User: Which surface of this DUF559 domain-containing protein from Salipiger does the nanobody cover?

Target: MRQSFFQTYDARILRQVPTPAEAQLWQALRRRQLGGAKFRRQAPVGPWLLPFVCARARLAVVLYDDATVRAEAQEMHSGLRARGWRVLWLAEDAVCADPAGALTTIEEALNND

Starting nanobody: QVQLQESGGGLVQAGGSLRLSCAASRSDYNFLLVNWYRQPPGMQRELVATIAGEDDTEYADSVKGRFTISRDRARNTVYLQMNSLKPEDTGVYYCNAILRRRGFREQNEYWGQGTQVTVSS

Reply: It covers the target's N-terminal loop, the strand around Leu49, and the acidic Asp65 and Glu72. All structures and outcomes here are a model's predictions, plausible but untested. Numbering is sequential along each chain, not by an antibody scheme.

User: What is the expected effect of these binder mutations: phenylalanine in place of Leu32, valine in place of Ile98, glutamine in place of Arg102 and glutamate in place of Arg105?

Reply: Binding is expected to fall sharply, with no reliable pose. Originally, Leu32 and Ile98 rest on target Leu14, Arg102 pairs with target Asp65, and Arg105 lies along target Pro47 and Leu49. No single mutation can be blamed.

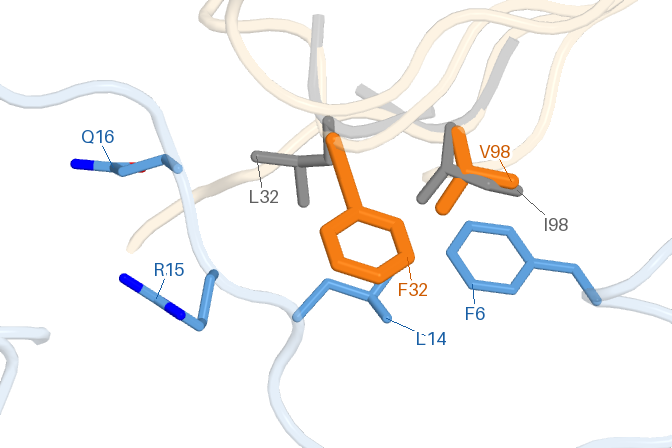
Phenylalanine at 32 and valine at 98, overlaid on the earlier pose near target Phe6, Leu14 and Gln16, with old side chains gray, new ones orange and target residues blue. Dashes in these pictures mark polar contacts in a single prediction; the text goes by what most predictions agree on, which may be fewer bonds.

User: Would methionine in place of Arg102 and glycine in place of Glu109 hurt?

Reply: Yes, they are predicted to hurt badly, leaving the pose uncertain. Glu109 only grazes the target, so losing the salt bridge to target Asp65 is the likelier cause.

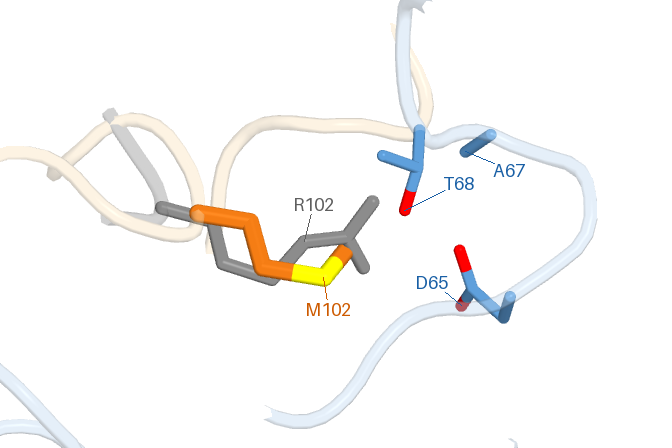
Methionine at 102 near target Asp65 and Ala67.

User: Does binding survive glutamate in place of Arg101?

Reply: No, predicted binding weakens greatly, and no dependable pose emerges. Arg101 pairs with target Glu72, so reversing its charge probably turns attraction into repulsion.

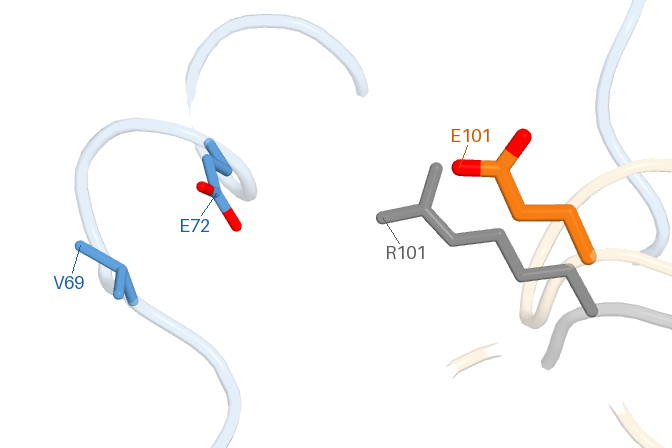
Glutamate at 101 near target Val69 and Glu72.

User: Is it an upgrade to put serine in place of Asn30, phenylalanine in place of Ile98, tyrosine in place of Arg101 and tryptophan in place of Arg105?

Reply: No, a large predicted downgrade, without a trustworthy pose. Tyrosine cannot keep the salt bridge to target Glu72, though the other mutations may contribute.

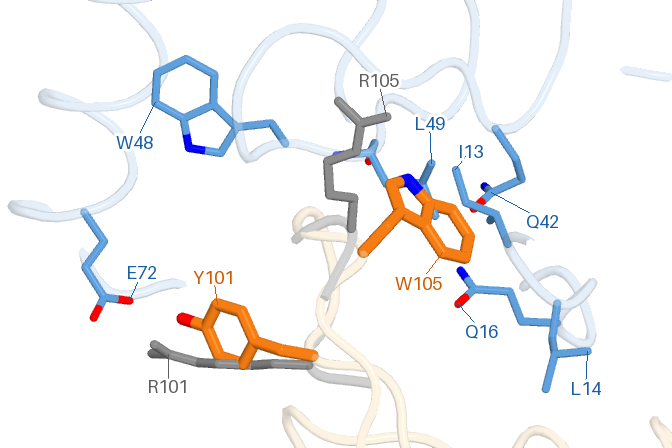
Tryptophan at 105 and tyrosine at 101, overlaid on the earlier pose near target Trp48, Leu49 and Glu72.

User: Tell me what serine in place of Arg105 does to affinity.

Reply: It lowers predicted affinity steeply. Serine keeps the backbone hydrogen bond to target Pro47, but loses arginine's packing on target Pro44, Pro47 and Leu49 and its bond to target Gly46. The pose shifts, suggesting that the long side chain anchors CDR3.

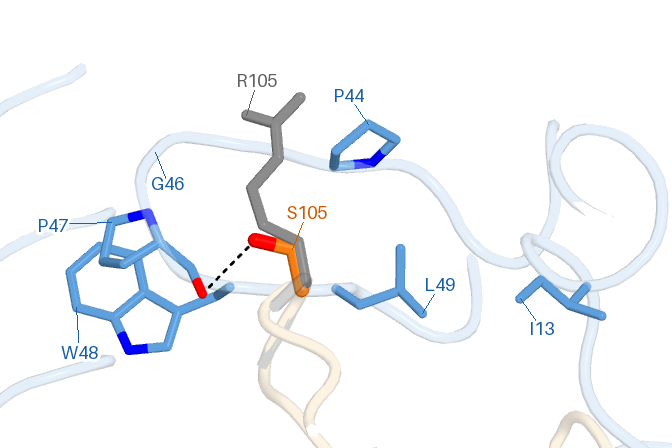
Serine at 105 near target Pro44, Gly46, Pro47 and Leu49.

User: What should I expect from asparagine in place of Asp28?

Reply: Binding is expected to improve. The CDR1 aspartate has no stable contact, whereas asparagine hydrogen-bonds to target Glu72. A neutral donor probably suits that acid better than another negative charge. This becomes the best design so far.

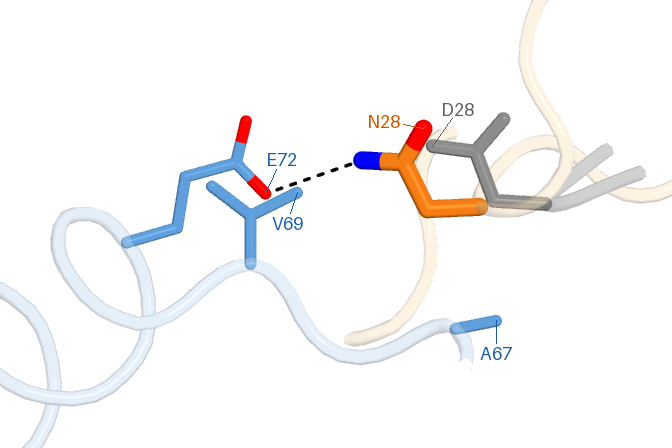
Asparagine at 28 near target Ala67, Val69 and Glu72.

User: Would alanine in place of Gly103 hurt that design?

Reply: Yes, it is predicted to hurt. The backbone bond to target Leu49 stays and alanine adds packing on target Met76, so the contacts don't explain the loss.

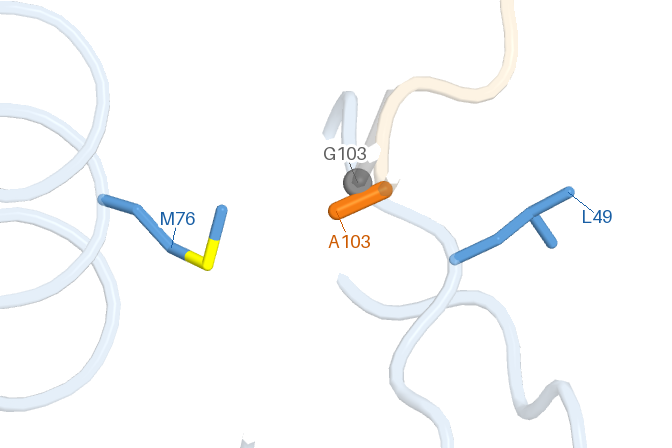
Alanine at 103 near target Leu49 and Met76.

User: Does binding survive glutamate in place of Gly103?

Reply: No, modelled binding drops heavily, and the pose is unresolved. A negative charge may sit poorly among the target's hydrophobic and acidic residues here.

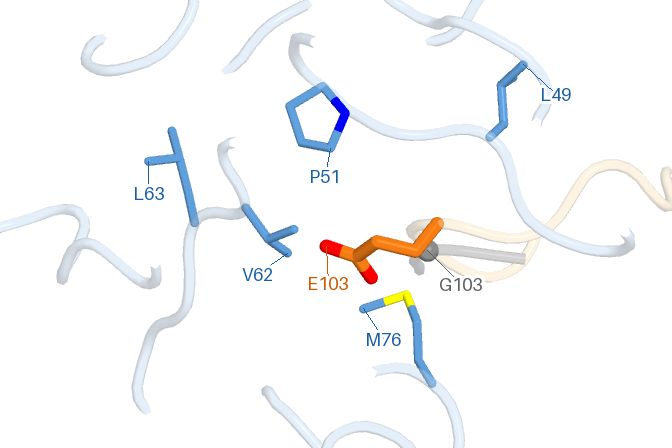
Glutamate at 103 near target Leu49, Pro51, Val62 and Leu63.

User: Is it an upgrade to put isoleucine in place of Leu33, asparagine in place of Ala52, lysine in place of Glu58 and tyrosine in place of Gly103?

Reply: Yes, a predicted upgrade, and the new best design so far. Tyrosine keeps glycine's backbone bond, packs against target Pro51, Val62 and Leu63, and hydrogen-bonds to target Glu22. The pose shifts, and binder Arg102 also reaches that glutamate. Binder Ile33 meets target Leu14, while Asn52 and Lys58 gain contact with target Phe6. The four share the credit.

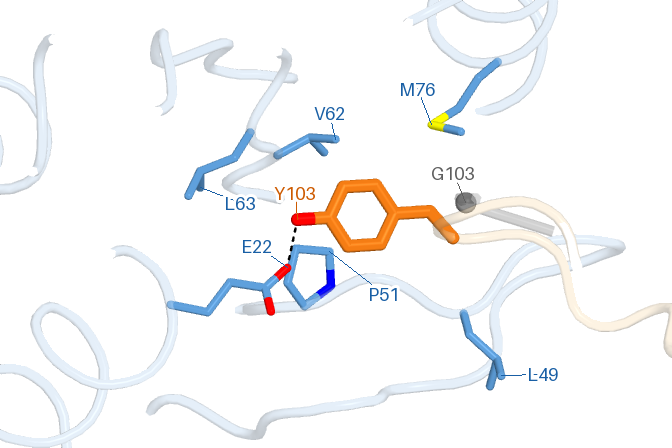
Tyrosine at 103 near target Glu22, Pro51, Val62 and Leu63.

User: Tell me what arginine in place of Gln107 and phenylalanine in place of Glu109 do to affinity.

Reply: They lower computed affinity substantially. Glutamine hydrogen-bonds to the backbone of target Arg12 and Leu14, whereas arginine merely brushes Leu14. Phenylalanine's new contact with target Gln3 apparently cannot compensate.

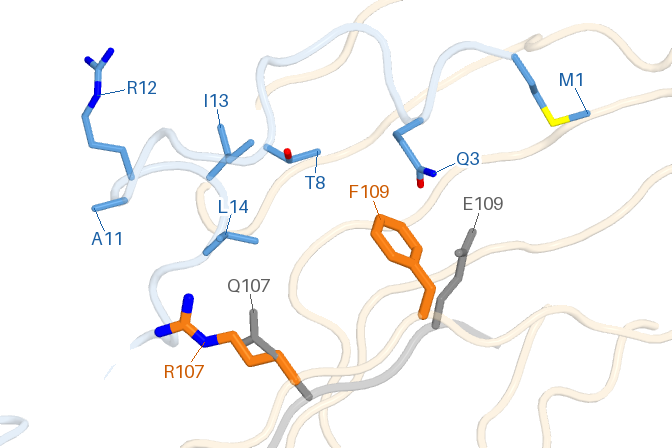
Arginine at 107 and phenylalanine at 109 near target Gln3, Arg12 and Leu14.

User: What is the expected effect of methionine in place of Ser27 and tyrosine in place of Arg102?

Reply: Binding is expected to diminish. Position 27 hardly meets the target either way. Arg102 now bridges target Glu22, Asp65 and Glu92, and tyrosine loses all three, which is the probable cause.

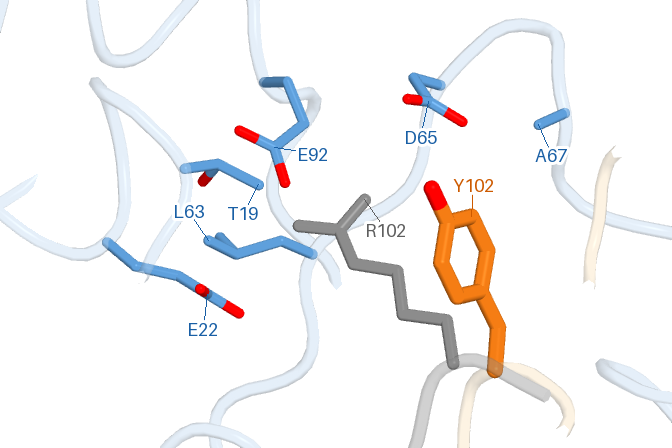
Tyrosine at 102 near target Glu22, Asp65 and Glu92.

User: Would tryptophan in place of Tyr59 and tyrosine in place of Phe104 hurt?

Reply: No, they are predicted to help, and this becomes the best design so far. Tyr104 keeps the ring's packing on target Trp48 and Met76 and adds a hydrogen bond to the backbone of target Glu72. Position 59 only skims target Phe5, so the hydroxyl is the likelier contributor, though it is not isolated.

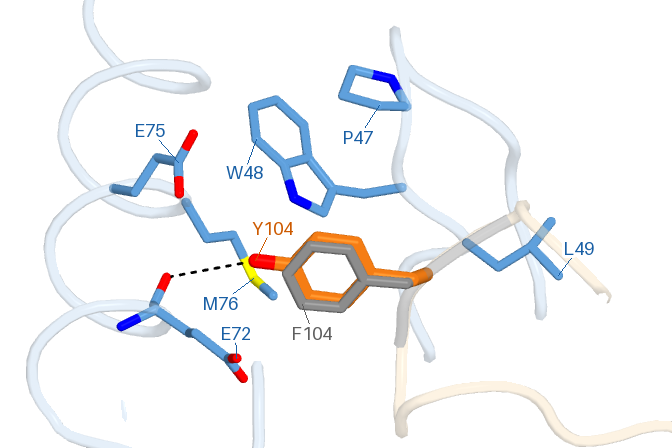
Tyrosine at 104 near target Trp48, Glu72 and Met76.

User: Does binding survive tyrosine in place of Arg26 and glutamine in place of Trp59?

Reply: No, it weakens greatly in the prediction. Arg26's salt bridge to target Glu72 disappears, the pose shifts, and binder Asn28 loses that glutamate too. Position 59 stays peripheral, which points toward the arginine.

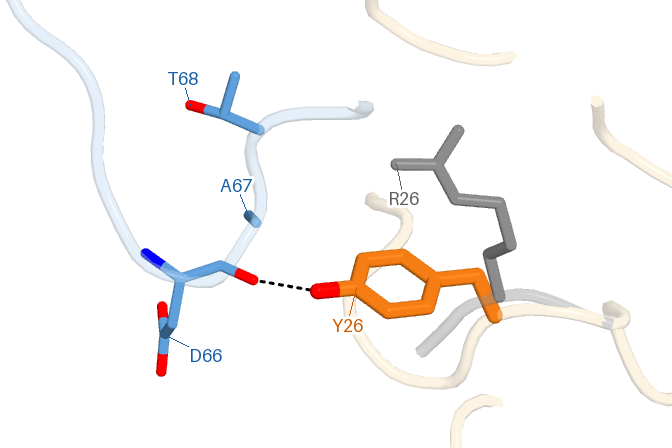
Tyrosine at 26 near target Asp66 and Ala67, with the old binder overlaid on the new pose.

User: Is it an upgrade to put isoleucine in place of Leu32, histidine in place of Gly53, valine in place of Ile98 and histidine in place of Arg102?

Reply: No, a major predicted downgrade. Ile32 keeps leucine's contacts, but His53 loses glycine's backbone bond to target Val17, the shorter Val98 misses target Leu14, and His102 makes none of arginine's salt bridges. Any of these could matter.

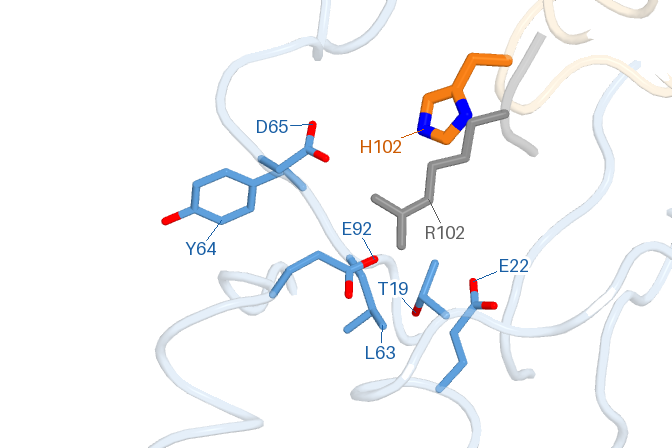
Histidine at 102 near target Glu22, Asp65 and Glu92.

User: Tell me what phenylalanine in place of Leu32 and tyrosine in place of Asn52 do to affinity.

Reply: They lower modelled affinity considerably. Position 32 loses target Gln16, position 52 loses target Phe6, and both rings settle on target Ile13. Their bulk may be what shifts the pose.

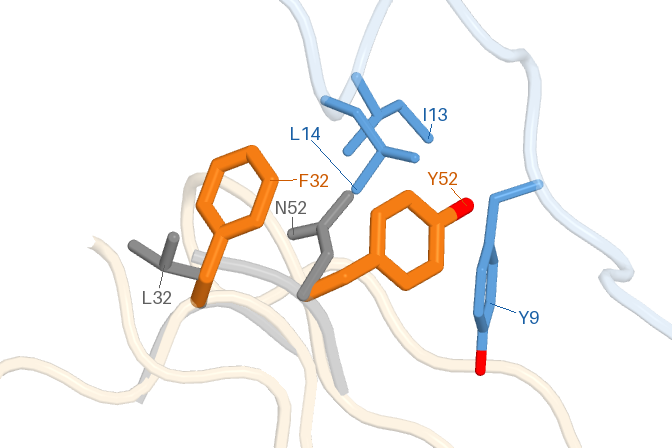
Phenylalanine at 32 and tyrosine at 52 near target Ile13 and Leu14, with the old binder overlaid on the new pose.

User: What should I expect from valine in place of Ser27, isoleucine in place of Leu32, serine in place of Asn96 and serine in place of Arg102?

Reply: Much weaker binding is expected, with no credible pose. Ser27 and Asn96 make only glancing contacts, so suspicion falls mainly on losing Arg102's salt bridges.

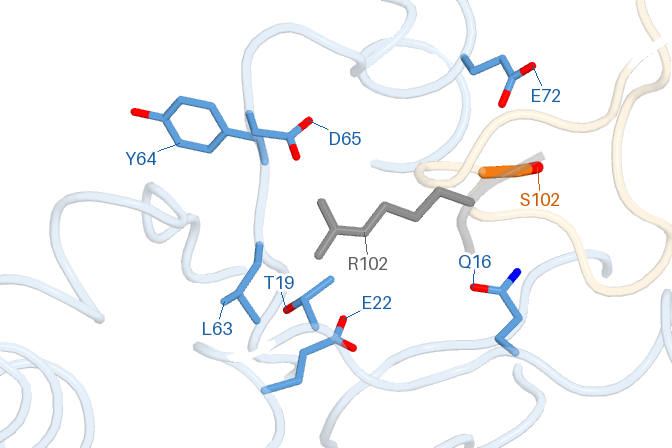
Serine at 102 near target Glu22 and Asp65.

User: Would lysine in place of Arg101 hurt?

Reply: No, little effect is predicted. Lysine keeps the packing and salt bridge with target Glu72, suggesting that positive charge is what counts, although some contacts with target Ser4 and Phe6 fade. Arginine stays.

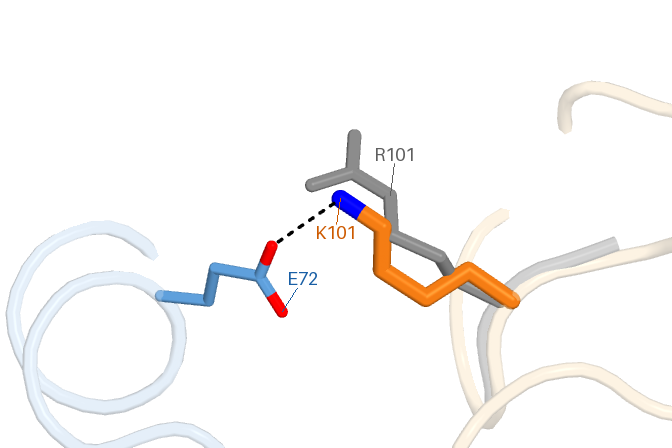
Lysine at 101 beside target Glu72.

User: Does binding survive leucine in place of Ile33 and isoleucine in place of Arg105?

Reply: No, predicted binding falls a long way, and the pose shifts. Leu33 trades target Leu14 for Ile13. Ile105 still packs along the target strand but misses Pro44 and Gly46, so arginine's reach again seems important.

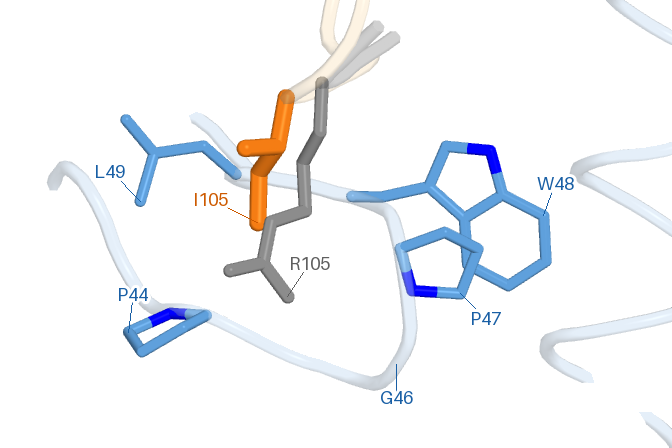
Isoleucine at 105 near target Pro44, Gly46, Pro47 and Leu49.

User: Which design is best overall?

Reply: The variant carrying Asn28, Ile33, Asn52, Lys58, Trp59, Tyr103 and Tyr104. It is predicted to bind far better than the start, with a confidently modelled interface.

Final sequence: QVQLQESGGGLVQAGGSLRLSCAASRSNYNFLIVNWYRQPPGMQRELVATINGEDDTKWADSVKGRFTISRDRARNTVYLQMNSLKPEDTGVYYCNAILRRRYYREQNEYWGQGTQVTVSS

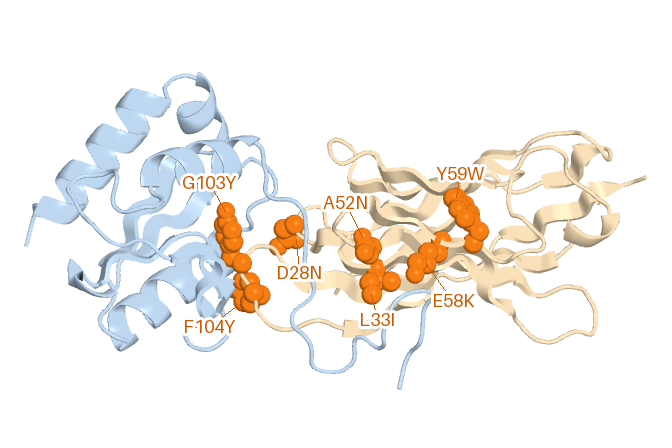
The final complex, with the target pale blue, the binder pale orange and changed side chains as orange spheres.

User: What does this target want from a binder?

Reply: The predictions favor positive charges and hydrogen-bond donors facing its acids: binder Arg26, Asn28 and arginine or lysine at 101 for target Glu72, and Arg102 for target Glu22, Asp65 and Glu92. Around the target's Leu49 strand, they favor tyrosines at 103 and 104 and the long Arg105. Against its N-terminal loop, they favor aliphatic Leu32, Ile33 and Ile98, with Gly53 and Gln107 bonding to the target backbone.

They disfavor acids at 28, 101 and 103, alanine at 103, and serine at 105. Replacing Arg102 or putting rings at 32 and 52 also looks unfavorable, although those mutations appear only in combinations.